# A nanobody against Na(+)-translocating NADH-quinone reductase subunit B

The target was subunit B of the Vibrio Na(+)-translocating NADH-quinone reductase.

Target sequence: MNLLIESFEGGIYLAYQVIGEQKQLIKDDHQHPMKFLSVNQARDHFSDQGVASAMLVHNSAYDEMCGEHCGSTQPFEIDLKWS

Starting nanobody, numbered sequentially: EVQLLESGGGLVQAGDSLRLSCAASGRTSDINQVGWFRQAPGKEREFVAAINWIIDGTYYADSVKGRFTISRDNAKNTVYLQMNSLKPEDTAIYYCAARNGLRISPRGRGDLYDYWGQGTQVTVSS

Predicted starting complex, target first:
């Protein structure tokens, strides 16, 4: 299982399963988006599910179409090293 | 594909209100975030507001906080920007943009805007 963890302002995290070039939002048993309050909470949830890779990205509502040189100073994608 | 159509722009006086609409058509079920941007003559395009309906998050530029409100009508696939207490400095072309929630962005940026409207002019006279 390859995961993408997306962080939002306010301390909310979503998890996606990466499938090829697409991502699929991970939902709970009631088909609602599974929301985590921390990276550690997400790690604990997936710890027994055979995670091959996990990457962290930050949602930036402020960036429109900029690449690496348009003003973001934070890493866009961070390897969480869960495996 | 997704197409975005802005409407509701026009000429108003300072202090007036105006509501912009961003209507989405096509594969709209894949969209999870819409943003509004604006560009005044001789200036770079700047962020105004955004809404993400997976986390129910709204975001505003400091220059518009308290005056502008972004909202979404789920049934109509339309995002609105309510603009109150308009100032001459708000004069610009306003663009809406949408993010495809199913596509992995280049370099892992999950919030890049994939689709853009053609823009609607807002002019605020003093």
């Amino acid at each position: 299982m390859n995961l993408l963890i997306e962080s939002f302002e306010g301390g909310i995290y979503l998890a996606y399963q990466v499938i090829g070039e697409q991502k699929q939002l991970i939902k709970d048993d009631h088909q609602h988006p599974m929301k985590f309050l921390s990276v550690n909470q997400a790690r604990d949830h997936f710890s027994d599910q055979g995670v091959a890779s996990a990457m962290l990205v930050h949602n930036s509502a402020y960036d429109e179409m900029c690449g690496e040189h348009c003003g973001s100073t934070q890493p866009f994608e961070i390897d969480l090293k869960w495996s | 594909e997704v197409q975005l159509l802005e409407s509701g722009g026009g000429l108003v006086q300072a202090g007036d209100s105006l509501r912009l609409s961003c209507a989405a058509s096509g594969r709209t079920s894949d969209i999870n975030q819409v943003g509004w941007f604006r560009q005044a003559p001789g200036k770079e395009r700047e962020f105004v507001a955004a809404i993400n309906w997976i986390i129910d998050g709204t975001y505003y530029a400091d220059s518009v906080k308290g005056r502008f409100t972004i909202s979404r009508d789920n049934a109509k696939n339309t995002v609105y920007l309510q603009m109150n207490s308009l100032k001459p400095e708000d004069t610009a072309i306003y663009y809406c943009a949408a993010r495809n929630g199913l596509r992995i962005s280049p370099r892992g940026r999950g919030d890049l805007y994939d689709y853009w409207g053609q823009g609607t002019q807002v002019t605020v006279s003093s």

All structures and binding effects described here were computed, not measured.

## The CDR3 and CDR2 loops

The first design, R99L/L102D/L112V in CDR3, was less likely to bind than the starting nanobody, by the model. Binder R99 had formed a salt bridge with target E6, L102 a backbone hydrogen bond with target K23, and L112 had packed against target M65. Leucine cannot form that salt bridge, a plausible cost, but the variant could not be placed reliably.

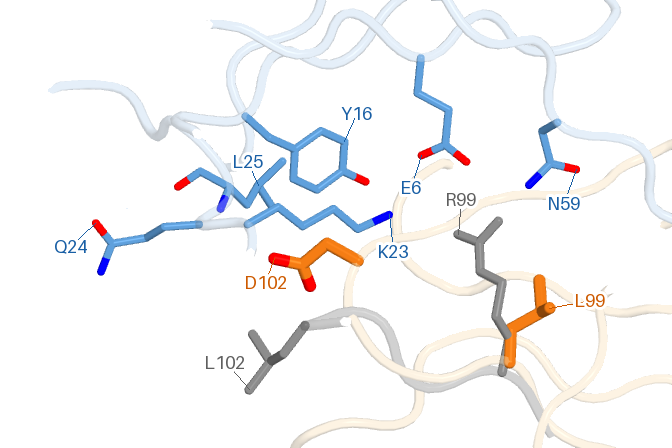
L102D and R99L overlaid on the earlier pose near target E6 and K23, with old side chains gray, new ones orange and target residues blue. Throughout, dashed lines are the polar contacts of just the one model drawn; a bond that most other predictions lack is treated as absent in the text.

G57I, in CDR2, was predicted to be deleterious. The glycine had made no lasting contact, and the isoleucine variant had no dependable pose, so contacts offered no explanation.

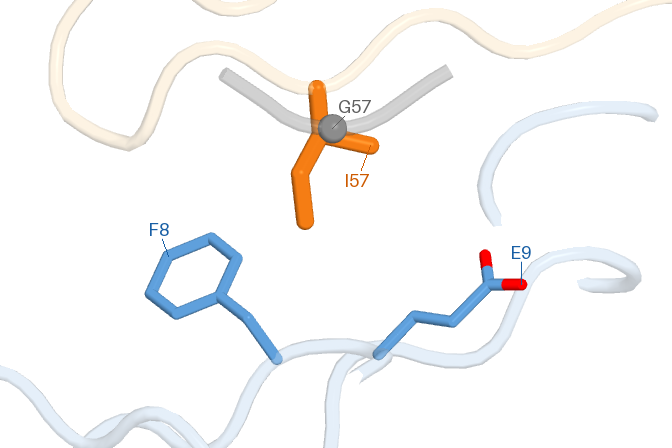
G57I beside target F8 and E9.

With L102N, predicted affinity fell. Asparagine could in principle keep the leucine's main-chain hydrogen bond to target K23, but the modelled complex was too uncertain to tell.

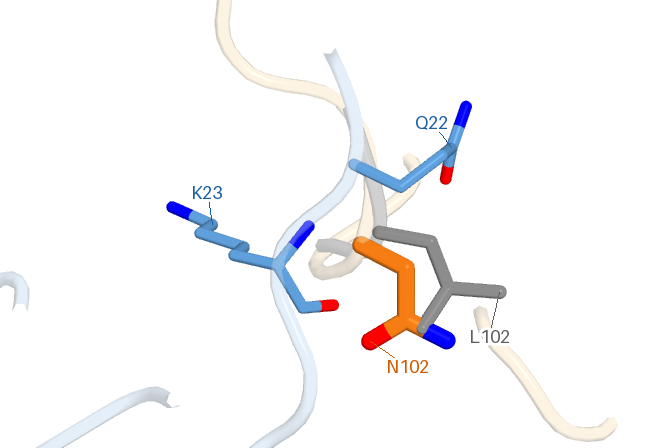
L102N beside target Q22 and K23.

The predicted effect of R107Y, in CDR3, was negative. The arginine had only grazed target E68, F76 and E77. Its charge may have suited those glutamates, although no trustworthy pose emerged for the tyrosine.

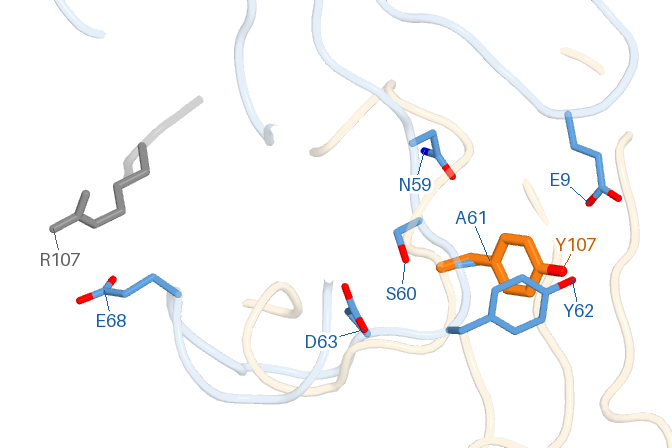
R107Y overlaid on the earlier pose near target Y62, D63 and E68.

## The hydrophobic patch and the acidic loop

A50P/I55T/Y59G, all in CDR2, lowered predicted affinity. Binder I55 had rested on a hydrophobic patch of target F8, I12 and L14, while Y59 had packed on target A61, which A50 brushed. The new pose was uncertain, but losing nonpolar surface or forcing proline into a strand could each have hurt.

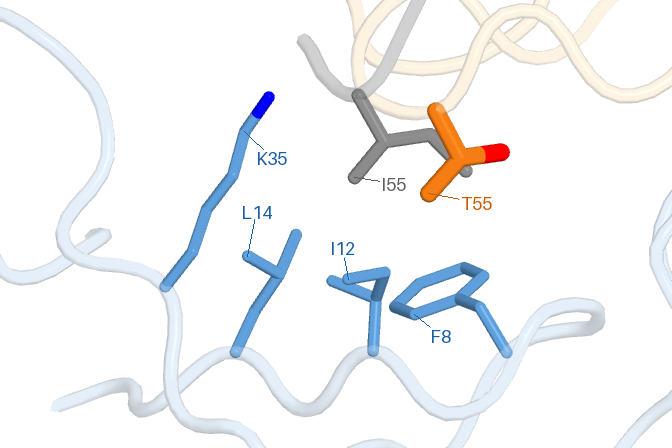
I55T beside target F8, I12 and L14.

N32E/G101P/G108S, spanning CDR1 and CDR3, was less likely to bind, by the model, and gave no reliable pose. The original residues had made only glancing contacts: N32 with target Y16, G101 with Y16 and K23, and G108 with V57, F76 and E77. Replacing two glycines may have restricted CDR3's shape.

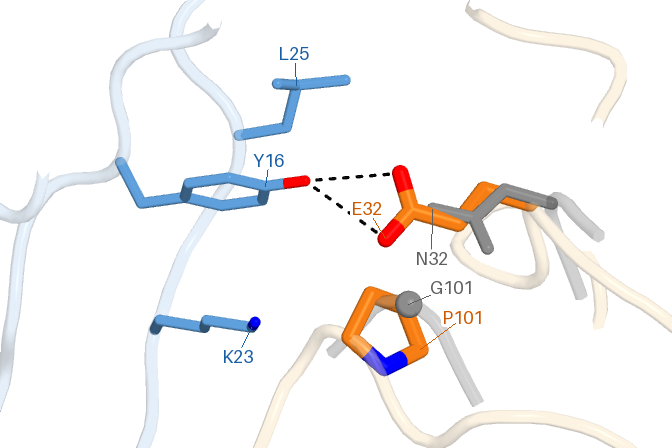
N32E and G101P near target Y16, K23 and L25.

For R109V/L112V/Y113V, in CDR3, the predicted effect was negative. Binder R109 had paired with target D63 and packed on F76, L112 had met target M65, and Y113 had hydrogen-bonded to the target's A61 backbone. Short, nonpolar valines probably could not replace these interactions, though the variant's position remained unresolved.

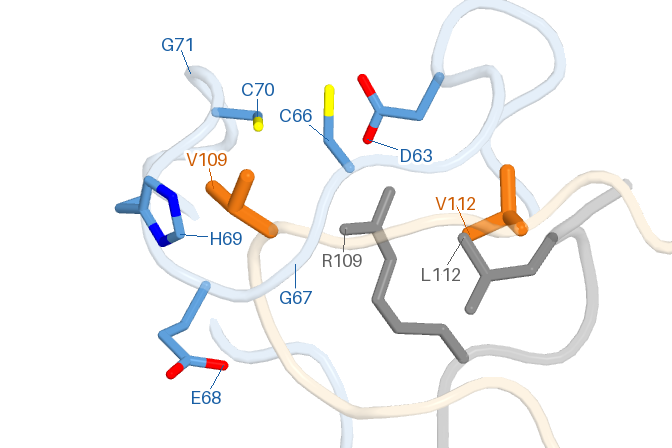
R109V and L112V overlaid on the earlier pose near target D63, C66 and E68.

A50S/N52G/R109T was predicted to be deleterious, again without a credible pose. Binder A50 had lightly touched target A61, and N52 target F8 and N59. Threonine could not reproduce R109's salt bridge with target D63, but the CDR2 edits might also have mattered. The starting nanobody remained the running best.

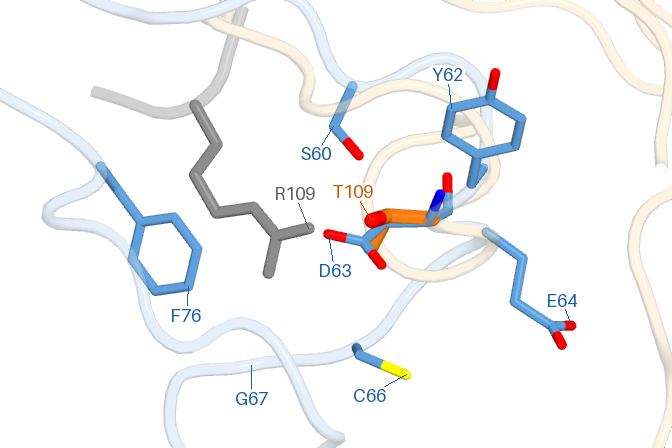
R109T overlaid on the earlier pose near target D63, E64 and F76.

## Around target Y16 and K23

With N32D/Y59F/L102N, predicted affinity rose sharply, and this design became the running best. The edited residues kept their contacts: D32 grazed target Y16, F59 packed on target A61, and N102 bonded to the target's K23 backbone. Elsewhere, binder G101 and R103 gained backbone hydrogen bonds to K23 and N52 packed on target F8, while L112 left target M65. Better seating of CDR3 may explain the gain. No single edit could be credited, especially as L102N alone had been unfavorable.

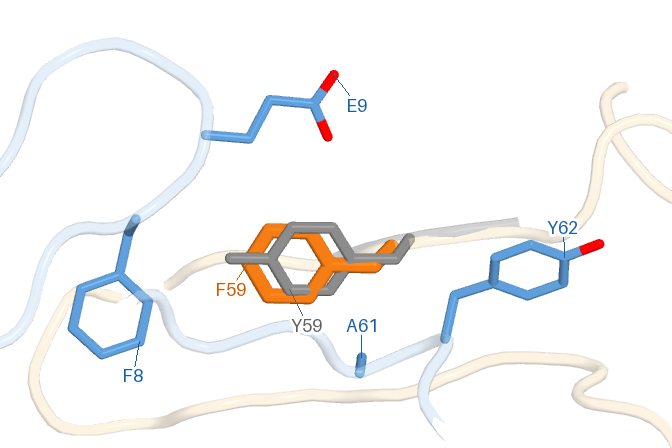
Y59F beside target F8, E9, A61 and Y62.

V34M was predicted to be neutral and was not kept. Neither side chain contacted the target steadily, although binder F59 picked up packing against target E9.

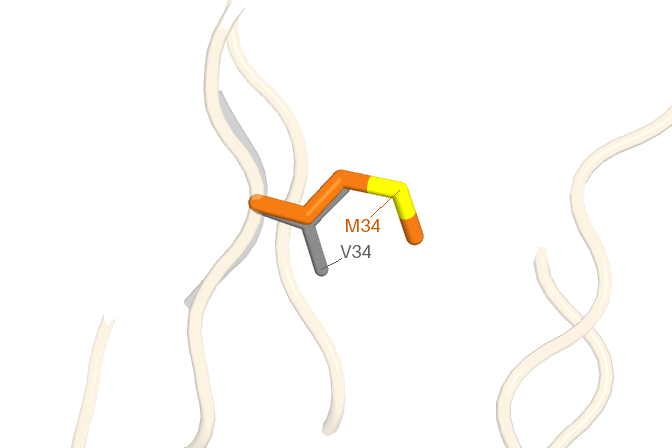
V34M, with no target residue close enough to be drawn.

W53L/I55V/P106T was more likely to bind, by the model, and all three edits were carried forward. Binder V55 covered target F8, I12 and L14 as isoleucine had, so a smaller hydrophobic residue evidently sufficed. Positions 53 and 106 made no persistent contact before or after, and binder R109 lost its packing on target F76. The contacts did not account for the improvement.

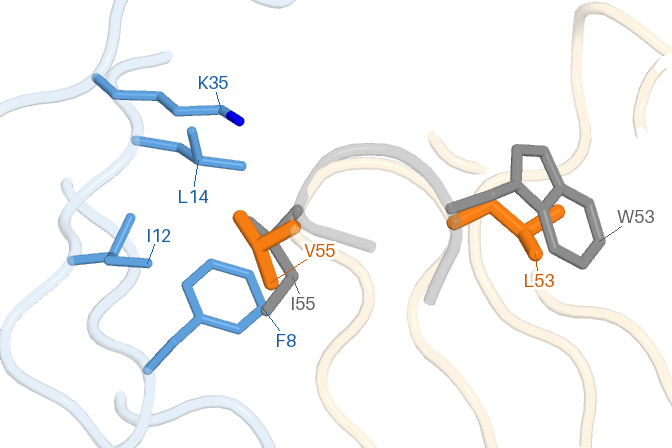
I55V and W53L near target F8, I12 and L14.

Predicted affinity fell steeply with N102D/R103G/G108S, which could not be positioned with confidence. Binder N102 and R103 had both made backbone hydrogen bonds to target K23, whereas G108 had no regular partner. Glycine may have loosened this segment, or aspartate may have been repelled by target E21.

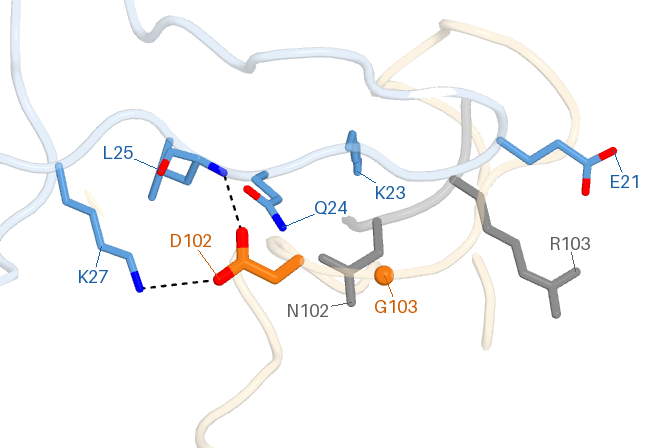
N102D and R103G near target E21 and K23.

## CDR2 and the edges of the interface

D32S/F59T/G110E had a strongly negative predicted effect. Binder position 59 traded packing on target A61 for a hydrogen bond to E64, while positions 32 and 110 lost faint contacts with target Y16 and D63. The nanobody shifted, bringing F37 onto target G67 and L112 onto D63. It lost the hydrogen bonds from Q33 to target N59 and from G101 to target K23, along with F47's packing on target A61. The new contacts apparently did not compensate.

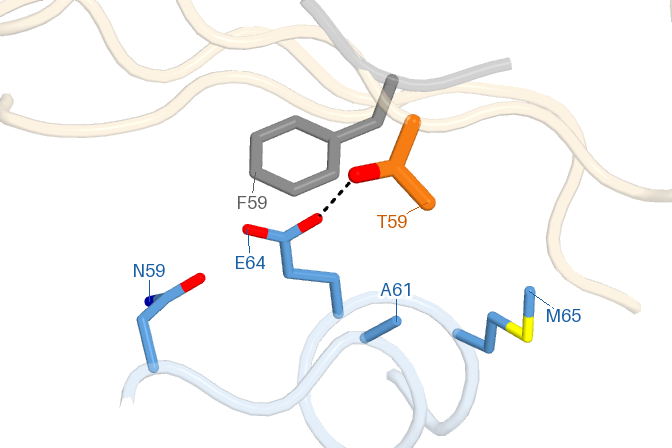
F59T near target N59, A61 and E64.

G57I, now made on the running best, was predicted to be beneficial and was kept. Where glycine had offered nothing, isoleucine packed on target F8 and I12. The pose shifted, and binder F59 gained contact with target S60. Since the same edit had been unfavorable in the starting nanobody, the extra nonpolar surface presumably helped only once the intervening edits had positioned CDR2 suitably.

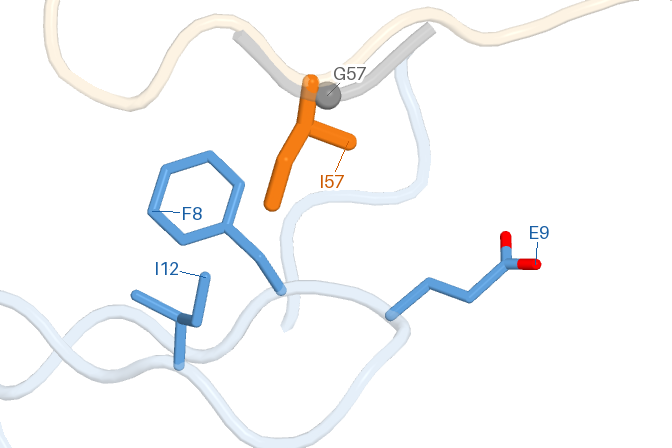
G57I beside target F8, E9 and I12.

N102V left predicted affinity essentially unchanged, so asparagine stayed. Valine preserved the hydrogen bond with target K23, consistent with an interaction between two main chains that needs no polar side chain.

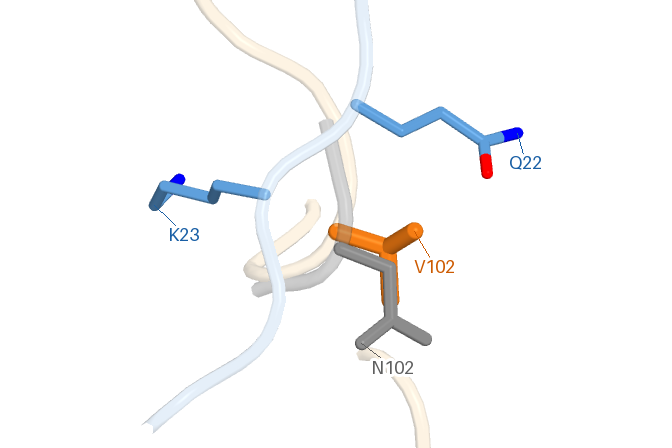
N102V beside target Q22 and K23.

N52R/R103N/L112H was much less likely to bind, by the model. Binder R52 still packed on target F8 and added a salt bridge to E6 and a hydrogen bond to Y16. However, binder R99 lost its own bridge to E6, suggesting that the arginines competed. N103 lacked the backbone bond to target K23, and H112 lacked the leucine's packing on target A61 and P75. The pose moved, drawing binder Q33 and F47 from target N59 and A61 toward E64.

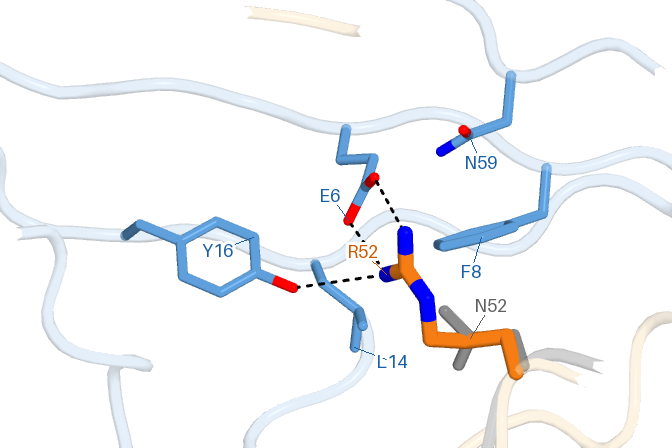
N52R near target E6, F8 and Y16.

## The whole interface

The best design overall carried N32D/W53L/I55V/G57I/Y59F/L102N/P106T. By the model, it was far more likely to bind than the starting nanobody, and its interface was confidently predicted.

Final sequence: EVQLLESGGGLVQAGDSLRLSCAASGRTSDIDQVGWFRQAPGKEREFVAAINLIVDITFYADSVKGRFTISRDNAKNTVYLQMNSLKPEDTAIYYCAARNGNRISTRGRGDLYDYWGQGTQVTVSS

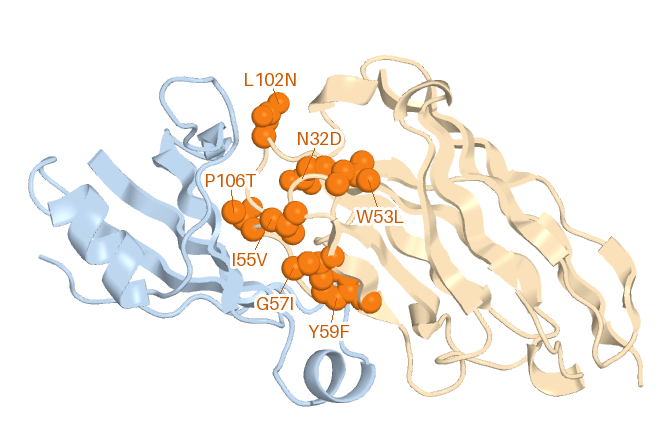
The final complex, with the target pale blue, the binder pale orange and side chains that differ from the start as orange spheres.

The predictions favor nonpolar side chains at binder positions 54, 55 and 57, covering target F8, I12, L14, L25 and P33, though isoleucine at 57 helped only in the improved background. They also favor aromatic residues at binder 47 and 59 against target A61, supported by F37 on target Y62, L112 on A61 and P75, and hydrogen bonds from Q33 to target N59 and Y113 to the A61 backbone.

In CDR3, the favored arrangement has binder residues 101 to 104 making backbone hydrogen bonds to target K23 and E21, with hydrophobic I104 against target V18 and with R99 pairing with target E6. Asparagine or valine can serve at 102.

The predictions argue against small residues at binder 59, proline at 101, aspartate at 102, replacing R103 or L112, and a second arginine reaching for target E6. These warnings are tentative because each comes from combined edits. New polar contacts did not rescue predicted affinity when the nanobody slid away from target N59 and A61.